The target is a double-stranded DNA-binding protein, or possibly one domain of it. Its binding site is a largely helical surface on which aliphatic side chains are interspersed with polar residues and bordered by loops.

The target sequence is: MDNKAEIIQGVDYDVQTTSYGGMTPEQVAELALAKIIHVGENANPLLKEQALAYKDSIRQVLVYYMKQAIKSNHTTVANKLREAGHSELTKLLEV

The starting design, a 65-residue minibinder, is: MSEKELMKNFRIWLKELQKMIIKLPLLALVGTKEEKKRVRKEEKERLRKKAKELGLSEIFDIIFN

Backbone model:
Amino acid sequence: MDNKAEIIQGVDYDVQTTSYGGMTPEQVAELALAKIIHVGENANPLLKEQALAYKDSIRQVLVYYMKQAIKSNHTTVANKLREAGHSELTKLLEV
Amino acid sequence: MSEKELMKNFRIWLKELQKMIIKLPLLALVGTKEEKKRVRKEEKERLRKKAKELGLSEIFDIIFN
């Protein structure tokens, strides 16, 4: 597909924030879901059919757990910063 | 560095850390064991270099040690 463009140009701010390789939990979940479906295609056609049937639920679970991973990391970082005497920095870890 | 500047730079660095935190679970699903090790090492080094640029090398060491 060589239609490269017009839609993407309308959201330059998002391109700037992701050009450094950053993906949102939603974007990462889409990639992981596509991989899960692809594995089903190659290994088990019934598994592919089940993955497609549950696609939205699987996406929702992936997004949820990626957000929980961010929260867990923030807690760990906050604890380390408090122990090291940088408690003011912890204010940034839940916004 | 002032407290204001420190907070600003830490916010910038946290966005880079979040990119790593989101990326690594995907590698657990789709990457080989060696690919996962390489990317984890590369992401940690990327974050170290960014921390150095922002004057946050001490903060990086606290978080990753």
């Amino acid at each position: 597909m060589d239609n490269k463009a017009e839609i993407i140009q309308g959201v330059d701010y998002d391109v700037q924030t992701t050009s450094y390789g950053g993906m949102t939990p939603e974007q990462v979940a889409e990639l992981a879901l596509a991989k899960i479906i692809h594995v089903g295609e190659n290994a088990n056609p019934l598994l592919k059919e089940q993955a497609l049937a549950y696609k939205d639920s699987i996406r929702q679970v992936l997004v949820y757990y990626m957000k929980q991973a961010i929260k867990s990391n923030h807690t760990t970082v906050a604890n380390k910063l408090r122990e090291a005497g940088h408690s003011e920095l912890t204010k940034l870890l839940e916004v | 560095m002032s407290e204001k500047e420190l907070m600003k730079n830490f916010r910038i660095w946290l966005k880079e850390l979040q990119k790593m935190i989101i990326k690594l679970p995907l590698l657990a699903l789709v990457g080989t064991k060696e690919e996962k090790k390489r990317v984890r090492k590369e992401e940690k080094e990327r974050l170290r270099k960014k921390a150095k640029e922002l004057g946050l090398s001490e903060i990086f060491d606290i978080i990753f040690n």

The binder's first helix supplies most of the starting interface. Its L6, M7, F10 and L14 lie against a patch formed by target L81, L89, L92 and L93. Further along, binder I21 and I22 meet the surface around target I70, and binder L26 and V30 reach the target helix bearing V28 and K35. The third helix adds contacts through binder I59, I62 and I63.

All structures and binding effects described here are computed rather than measured. Each candidate is made from, and compared with, the best design so far, called the parent.

The first candidate, E16P+L17S, ranks far lower than the starting design. In the parent, these first-helix residues only graze the target, E16 at target Y20 and L17 at target N73 and V77. The candidate cannot be placed on the target with confidence. Proline may break the helix and serine removes hydrophobic bulk, but their effects cannot be separated here.

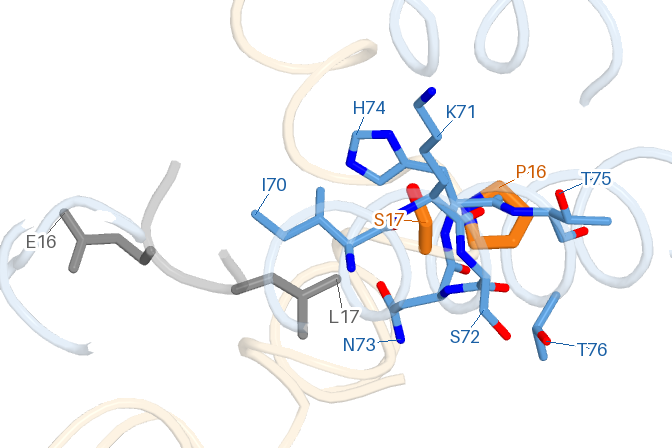
E16P+L17S is laid onto the parent's pose near target I70, N73 and H74, with old side chains in gray, new ones in orange and target residues in blue. Each close-up shows one of several predicted models, with close polar atoms joined by dashes; the text goes by what most predictions agree on, which may be fewer bonds.

L17Y ranks about level with the parent and is not kept. Where leucine only brushes target N73 and V77, tyrosine rests against both and hydrogen-bonds to N73. Binder I62 also gains target L81, but binder Q18 loses target I70 and binder I21 loses target A69. The gains and losses may cancel, so an added hydrogen bond need not improve a design.

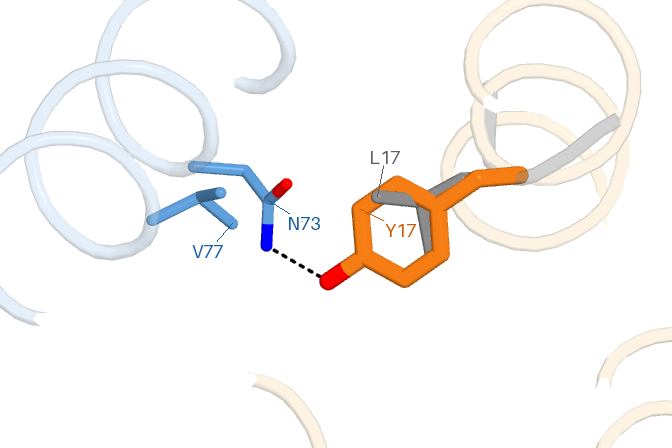
L17Y is shown beside target N73 and V77, with the parent laid onto the candidate's pose.

I22L+L26F outperforms the parent in silico. At binder position 22, leucine keeps target V28 and I70 and exchanges target P25 for M66. One turn along the first helix, phenylalanine offers a broader face to the same partners as before, target V28, L31 and A32. Binder K23 and P25 gain contacts with target Y20 and M66, respectively. A closer hydrophobic fit is plausible, though neither change can take the credit alone. Both are carried forward.

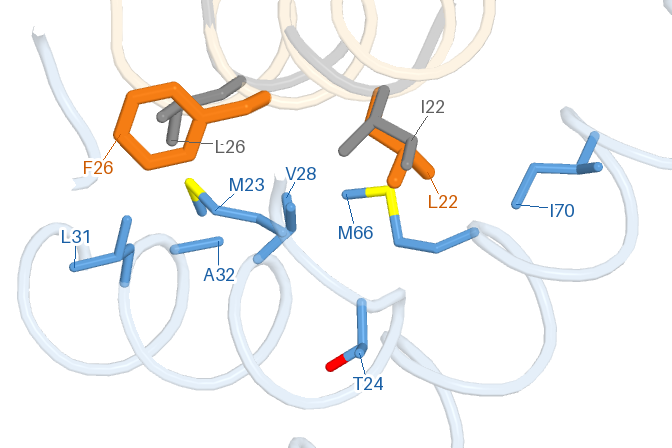
I22L+L26F is shown with target V28, L31, A32, M66 and I70.

With I21V added, the design ranks higher and becomes the new parent. Valine is one carbon smaller than isoleucine, yet it retains target A69 and N73 and also meets I70. Further along the helix, binder V30 gains target I36. The shorter side chain may let the two helices settle together more comfortably.

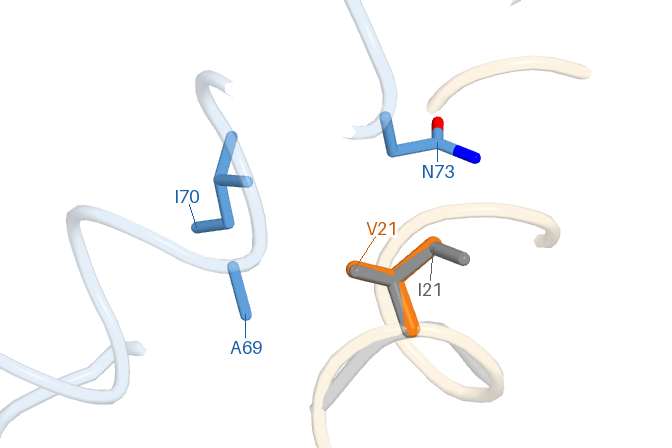
I21V is shown against target A69, I70 and N73, with the parent laid onto the candidate's pose.

V30Y is expected to reduce affinity. Near the end of the first helix, valine nestles among target A32, K35 and I36, whereas tyrosine touches only K35. Binder P25 also loses target Y65. The ring appears too large for a spot that accommodates a compact aliphatic group.

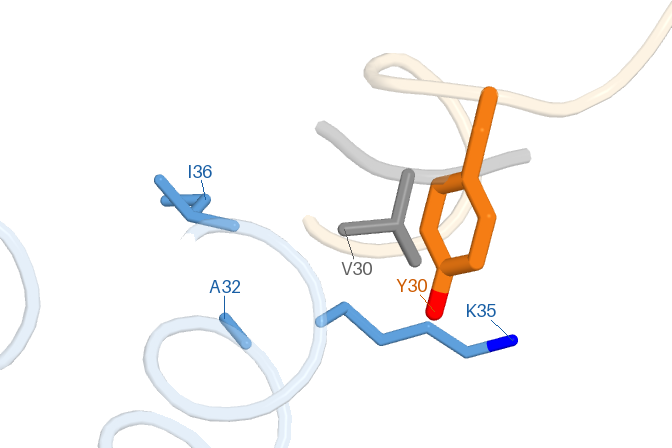
V30Y is shown beside target A32, K35 and I36.

The L6P candidate underperforms severely in silico. The parent's leucine lies against target L89, and with proline there is no reliable bound model. Proline lacks the amide hydrogen needed for helical hydrogen bonding, so it probably disturbs the start of the first helix as well as removing a hydrophobic contact.

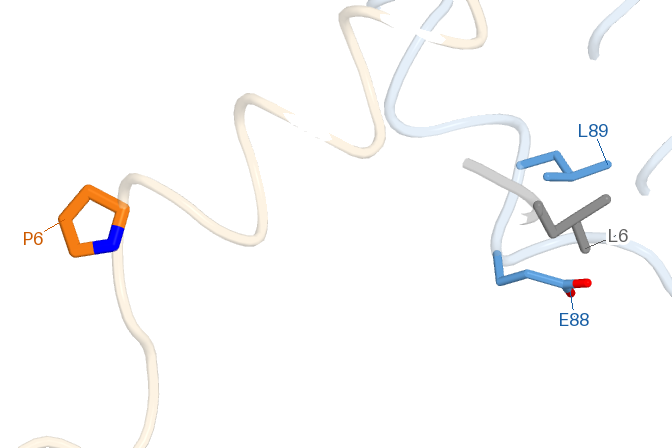
L6P is laid onto the parent's pose near target E88 and L89.

K23Q ranks lower than the parent. This first-helix lysine makes only glancing contact with target Y13, and glutamine has no stable partner. More happens nearby: binder F26 leaves target V28 and L31 for I36, binder V30 loses target A32, and binder P25 gains target A69. The cost may come from this rearranged packing more than from the lysine's own contact.

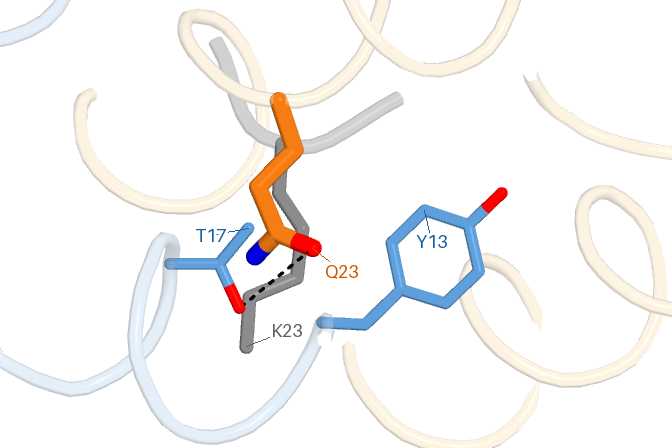
K23Q is shown with target Y13 and T17.

A large reduction in affinity is predicted for L22F. Leucine sits among target V28, M66 and I70. Phenylalanine keeps V28 and I70 but gives up M66 and spreads toward target M23, T24 and P25. Meanwhile, binder P25 loses target Y65 and binder V30 loses target A32. Despite its wider reach, the ring seems to fit poorly with the rest of the helix's packing.

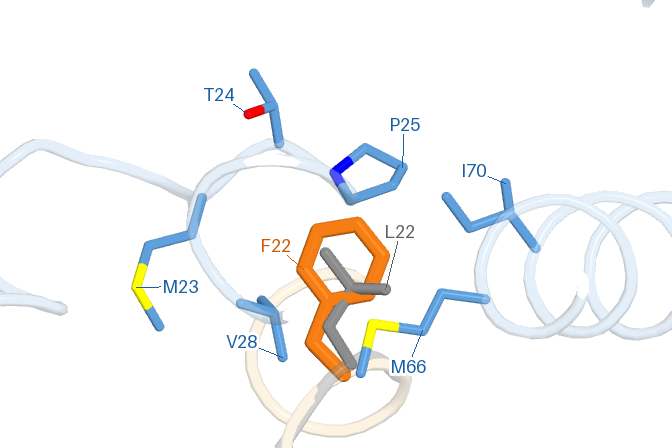
L22F is shown among target M23, T24, P25, V28, M66 and I70.

F10Y underperforms the parent in silico. Early in the first helix, phenylalanine lies among target L81, L89 and L92. Tyrosine forms a hydrogen bond to the backbone of L89 but no longer meets L81. Binder L6 and M7 both lose target L89, and binder Q18 loses target I70. Accommodating a hydroxyl in this leucine patch apparently costs more than the bond returns.

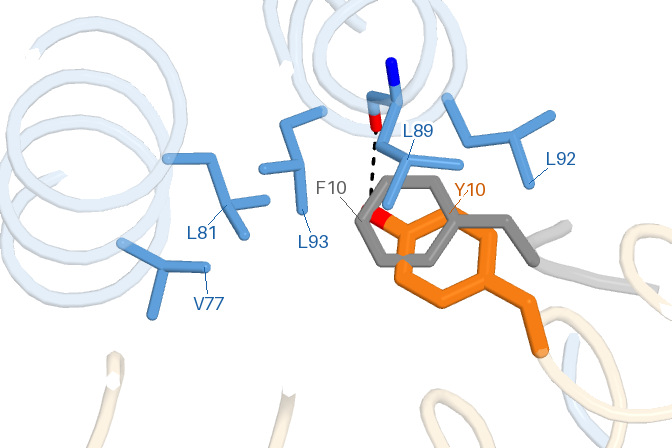
F10Y is shown with target V77, L81, L89, L92 and L93.

One turn further along, L14F ranks lower than the parent. Leucine contacts target L92 and L93, while phenylalanine keeps L93 and turns toward target H74 and V77, and the binder shifts on the site. New hydrogen bonds link binder Q18 to target N73 and the backbone of binder N65 to target K80. They seem not to compensate for the packing lost between binder M7 and target L89, and between binder Q18 and target I70.

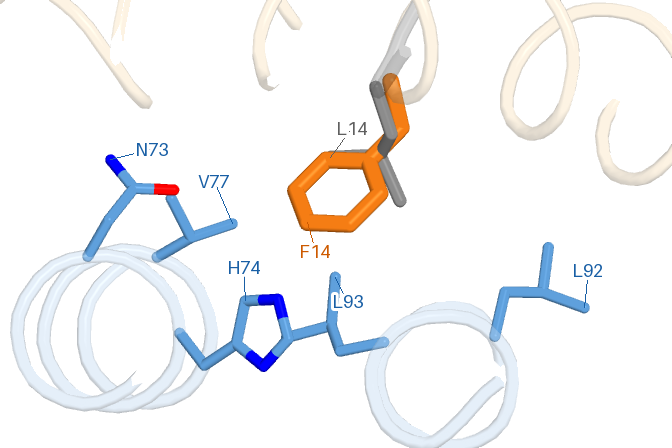
L14F is shown with target N73, H74, V77, L92 and L93.

E35D, in the second helix, is expected to reduce affinity sharply. The glutamate has no persistent contact with the target, yet the aspartate candidate yields no trustworthy complex. The contacts do not explain this result, although aspartate's weaker tendency to form helices is one possible cause.

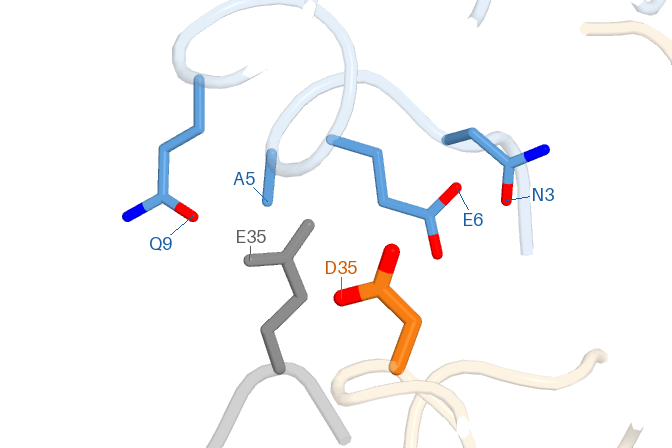
E35D is laid onto the parent's pose, with target N3, A5, E6 and Q9 drawn.

In the same helix, R38M ranks far below the parent. Arginine holds no lasting target contact, and the binder's placement becomes uncertain with methionine. Again the interface offers no explanation. The charged side chain might instead help to maintain the binder's own fold.

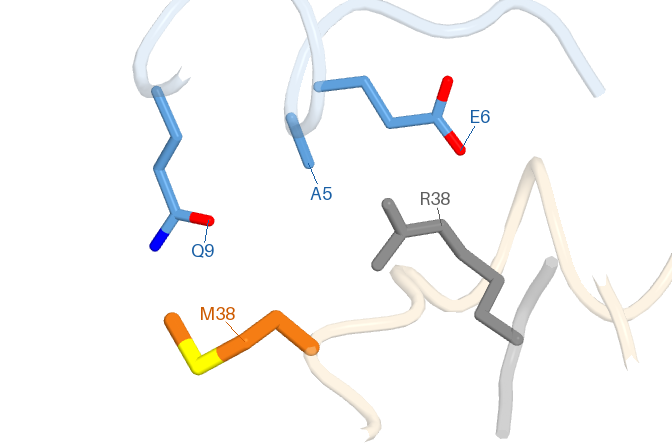
R38M is laid onto the parent's pose, with target A5, E6 and Q9 drawn.

K19V is expected to enhance affinity and is carried forward. In the middle of the first helix, lysine merely skims target Y20 and G22. Valine settles against M23 in a target loop, and binder L22 gains the adjacent target T24. A compact nonpolar group probably suits the methionine better than a long, flexible, charged one does.

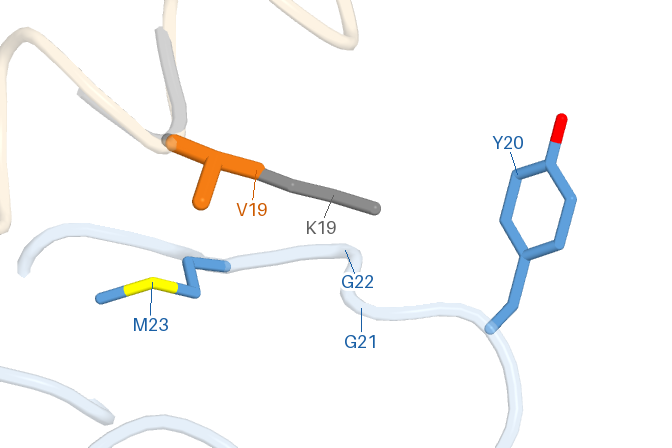
K19V is shown beside target Y20, G21, G22 and M23.

Made in the parent that now carries V19, L22F again ranks far lower. Leucine here contacts target M23, T24, P25, V28, M66 and I70, and phenylalanine loses M23 and T24. Binder V19, L29 and V30 also part from target M23, Y65 and A32, respectively. The ring keeps M66 this time, so disturbed neighbouring packing, seen in both backgrounds, is a likelier explanation than the loss of that methionine.

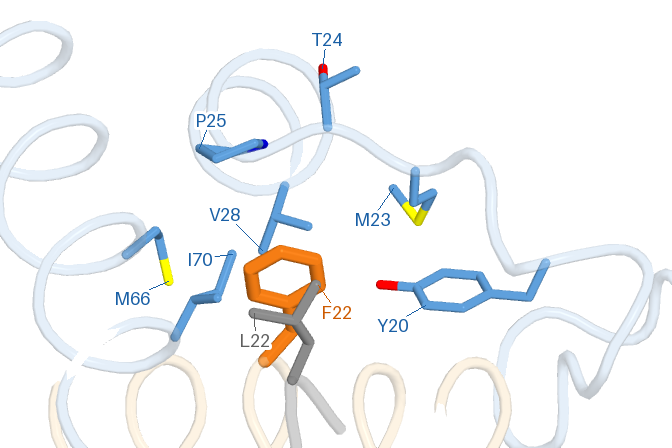
L22F is shown among target Y20, M23, T24, P25, V28, M66 and I70.

V19K+V21F underperforms by a wide margin in silico. The restored lysine touches target G21 in place of M23, and phenylalanine keeps target N73 but loses A69 and I70. The binder moves, its Q18 losing both target I70 and a hydrogen bond to the target M23 backbone, and its L22 losing target T24. Crowding at position 21 would agree with the earlier preference for valine, but this candidate also undoes a favorable change, so the ring's share is unknown.

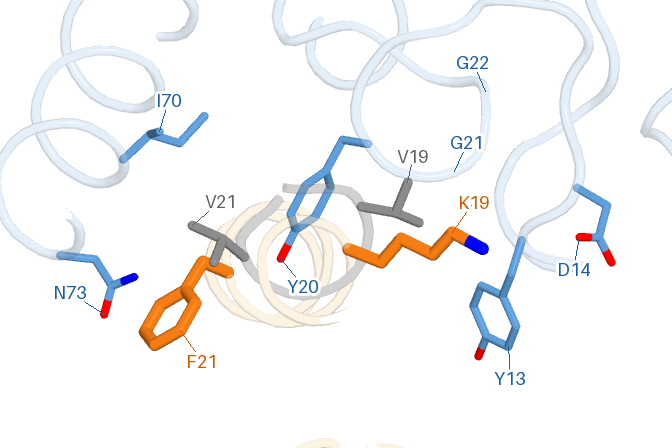
V19K+V21F is shown with target Y20, G21, G22, I70 and N73.

For L29Y, predicted affinity falls steeply. Leucine, late in the first helix, leans on target Y65, whereas tyrosine finds no consistent partner. Binder P25 loses target Y65 and M66, and binder V19 loses target M23. The larger, more polar side chain may be unable to take leucine's place, loosening contacts well beyond its own position.

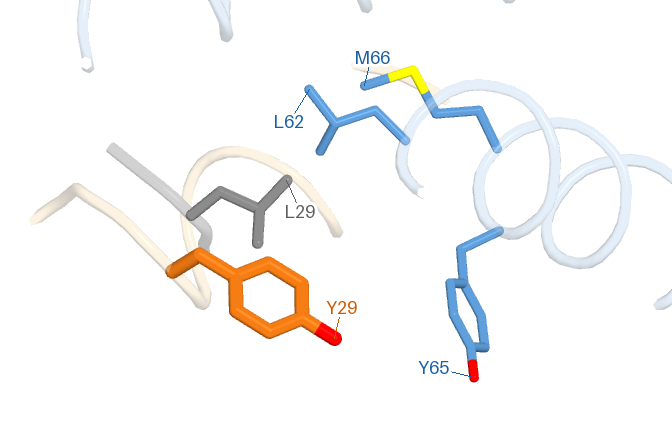
L29Y is shown near target L62, Y65 and M66.

I59N, in the third helix, ranks much lower than the parent. Isoleucine fits against target L81, H86 and L89, sharing the leucines with binder F10. With asparagine, no dependable binding arrangement emerges. An amide is probably a poor substitute because it would shed water to face a mostly nonpolar surface.

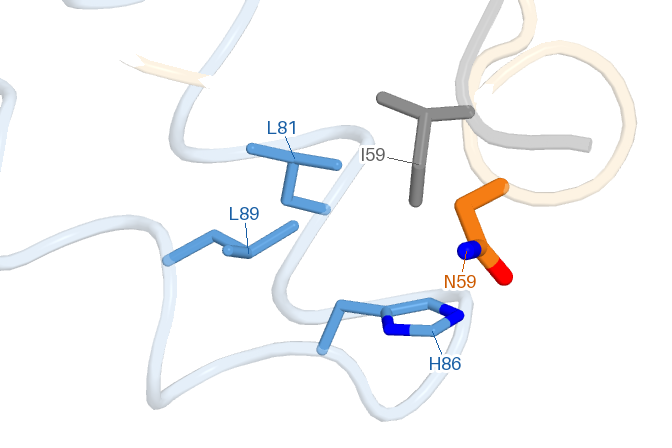
I59N is laid onto the parent's pose beside target L81, H86 and L89.

Q18N leaves the ranking essentially unchanged, and the parent is retained. In the middle of the first helix, glutamine contacts target I70 and hydrogen-bonds to the backbone of target M23. The shorter asparagine keeps I70 and bonds to target H74 instead, so one polar contact appears to stand in for the other.

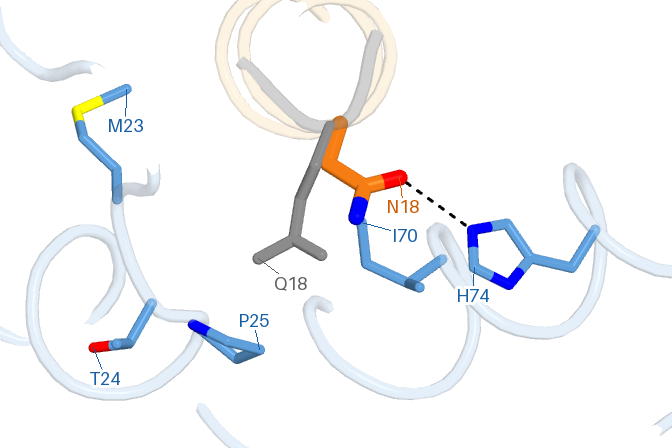
Q18N is shown with target M23, T24, P25, I70 and H74.

The best design overall carries K19V+I21V+I22L+L26F, ranks far higher than the start and has a confidently predicted interface. Its sequence is: MSEKELMKNFRIWLKELQVMVLKLPFLALVGTKEEKKRVRKEEKERLRKKAKELGLSEIFDIIFN

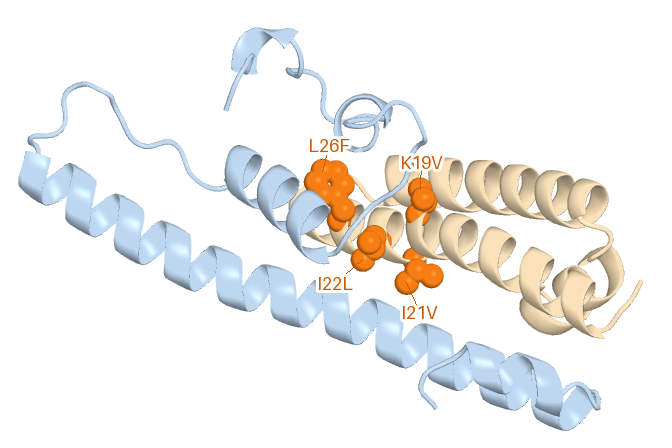
The whole final complex is shown with the target in pale blue, the binder in pale orange and the side chains that differ from the start as orange spheres.

Against this target, the predictions favor a long helix with a closely fitted hydrophobic face. At one end, binder L6, M7, F10 and L14 cover the target's leucine patch, supported from the third helix by I59, with I62 and I63 alongside. Phenylalanine is preferred to tyrosine at binder position 10, leucine to phenylalanine at 14, and isoleucine to asparagine at 59. In the middle, the favored residues are valine at 19 against target M23, valine at 21 against target A69 and I70, and leucine at 22 among target V28, M66 and I70, while position 18 accepts either amide side chain. At the other end, binder F26, tested only together with L22, covers target V28, L31 and A32. Binder P25 and L29 meet target Y65, and the compact binder V30 meets target A32 and K35.

The predictions disfavor aromatic replacements at binder positions 14, 22, 29 and 30, and possibly 21, as well as new prolines in the first helix. They also favor keeping binder K23, E35 and R38, although these touch the target little or not at all. An extra hydrogen bond or a larger side chain offers no predicted advantage in this series when it comes at the expense of the surrounding hydrophobic packing.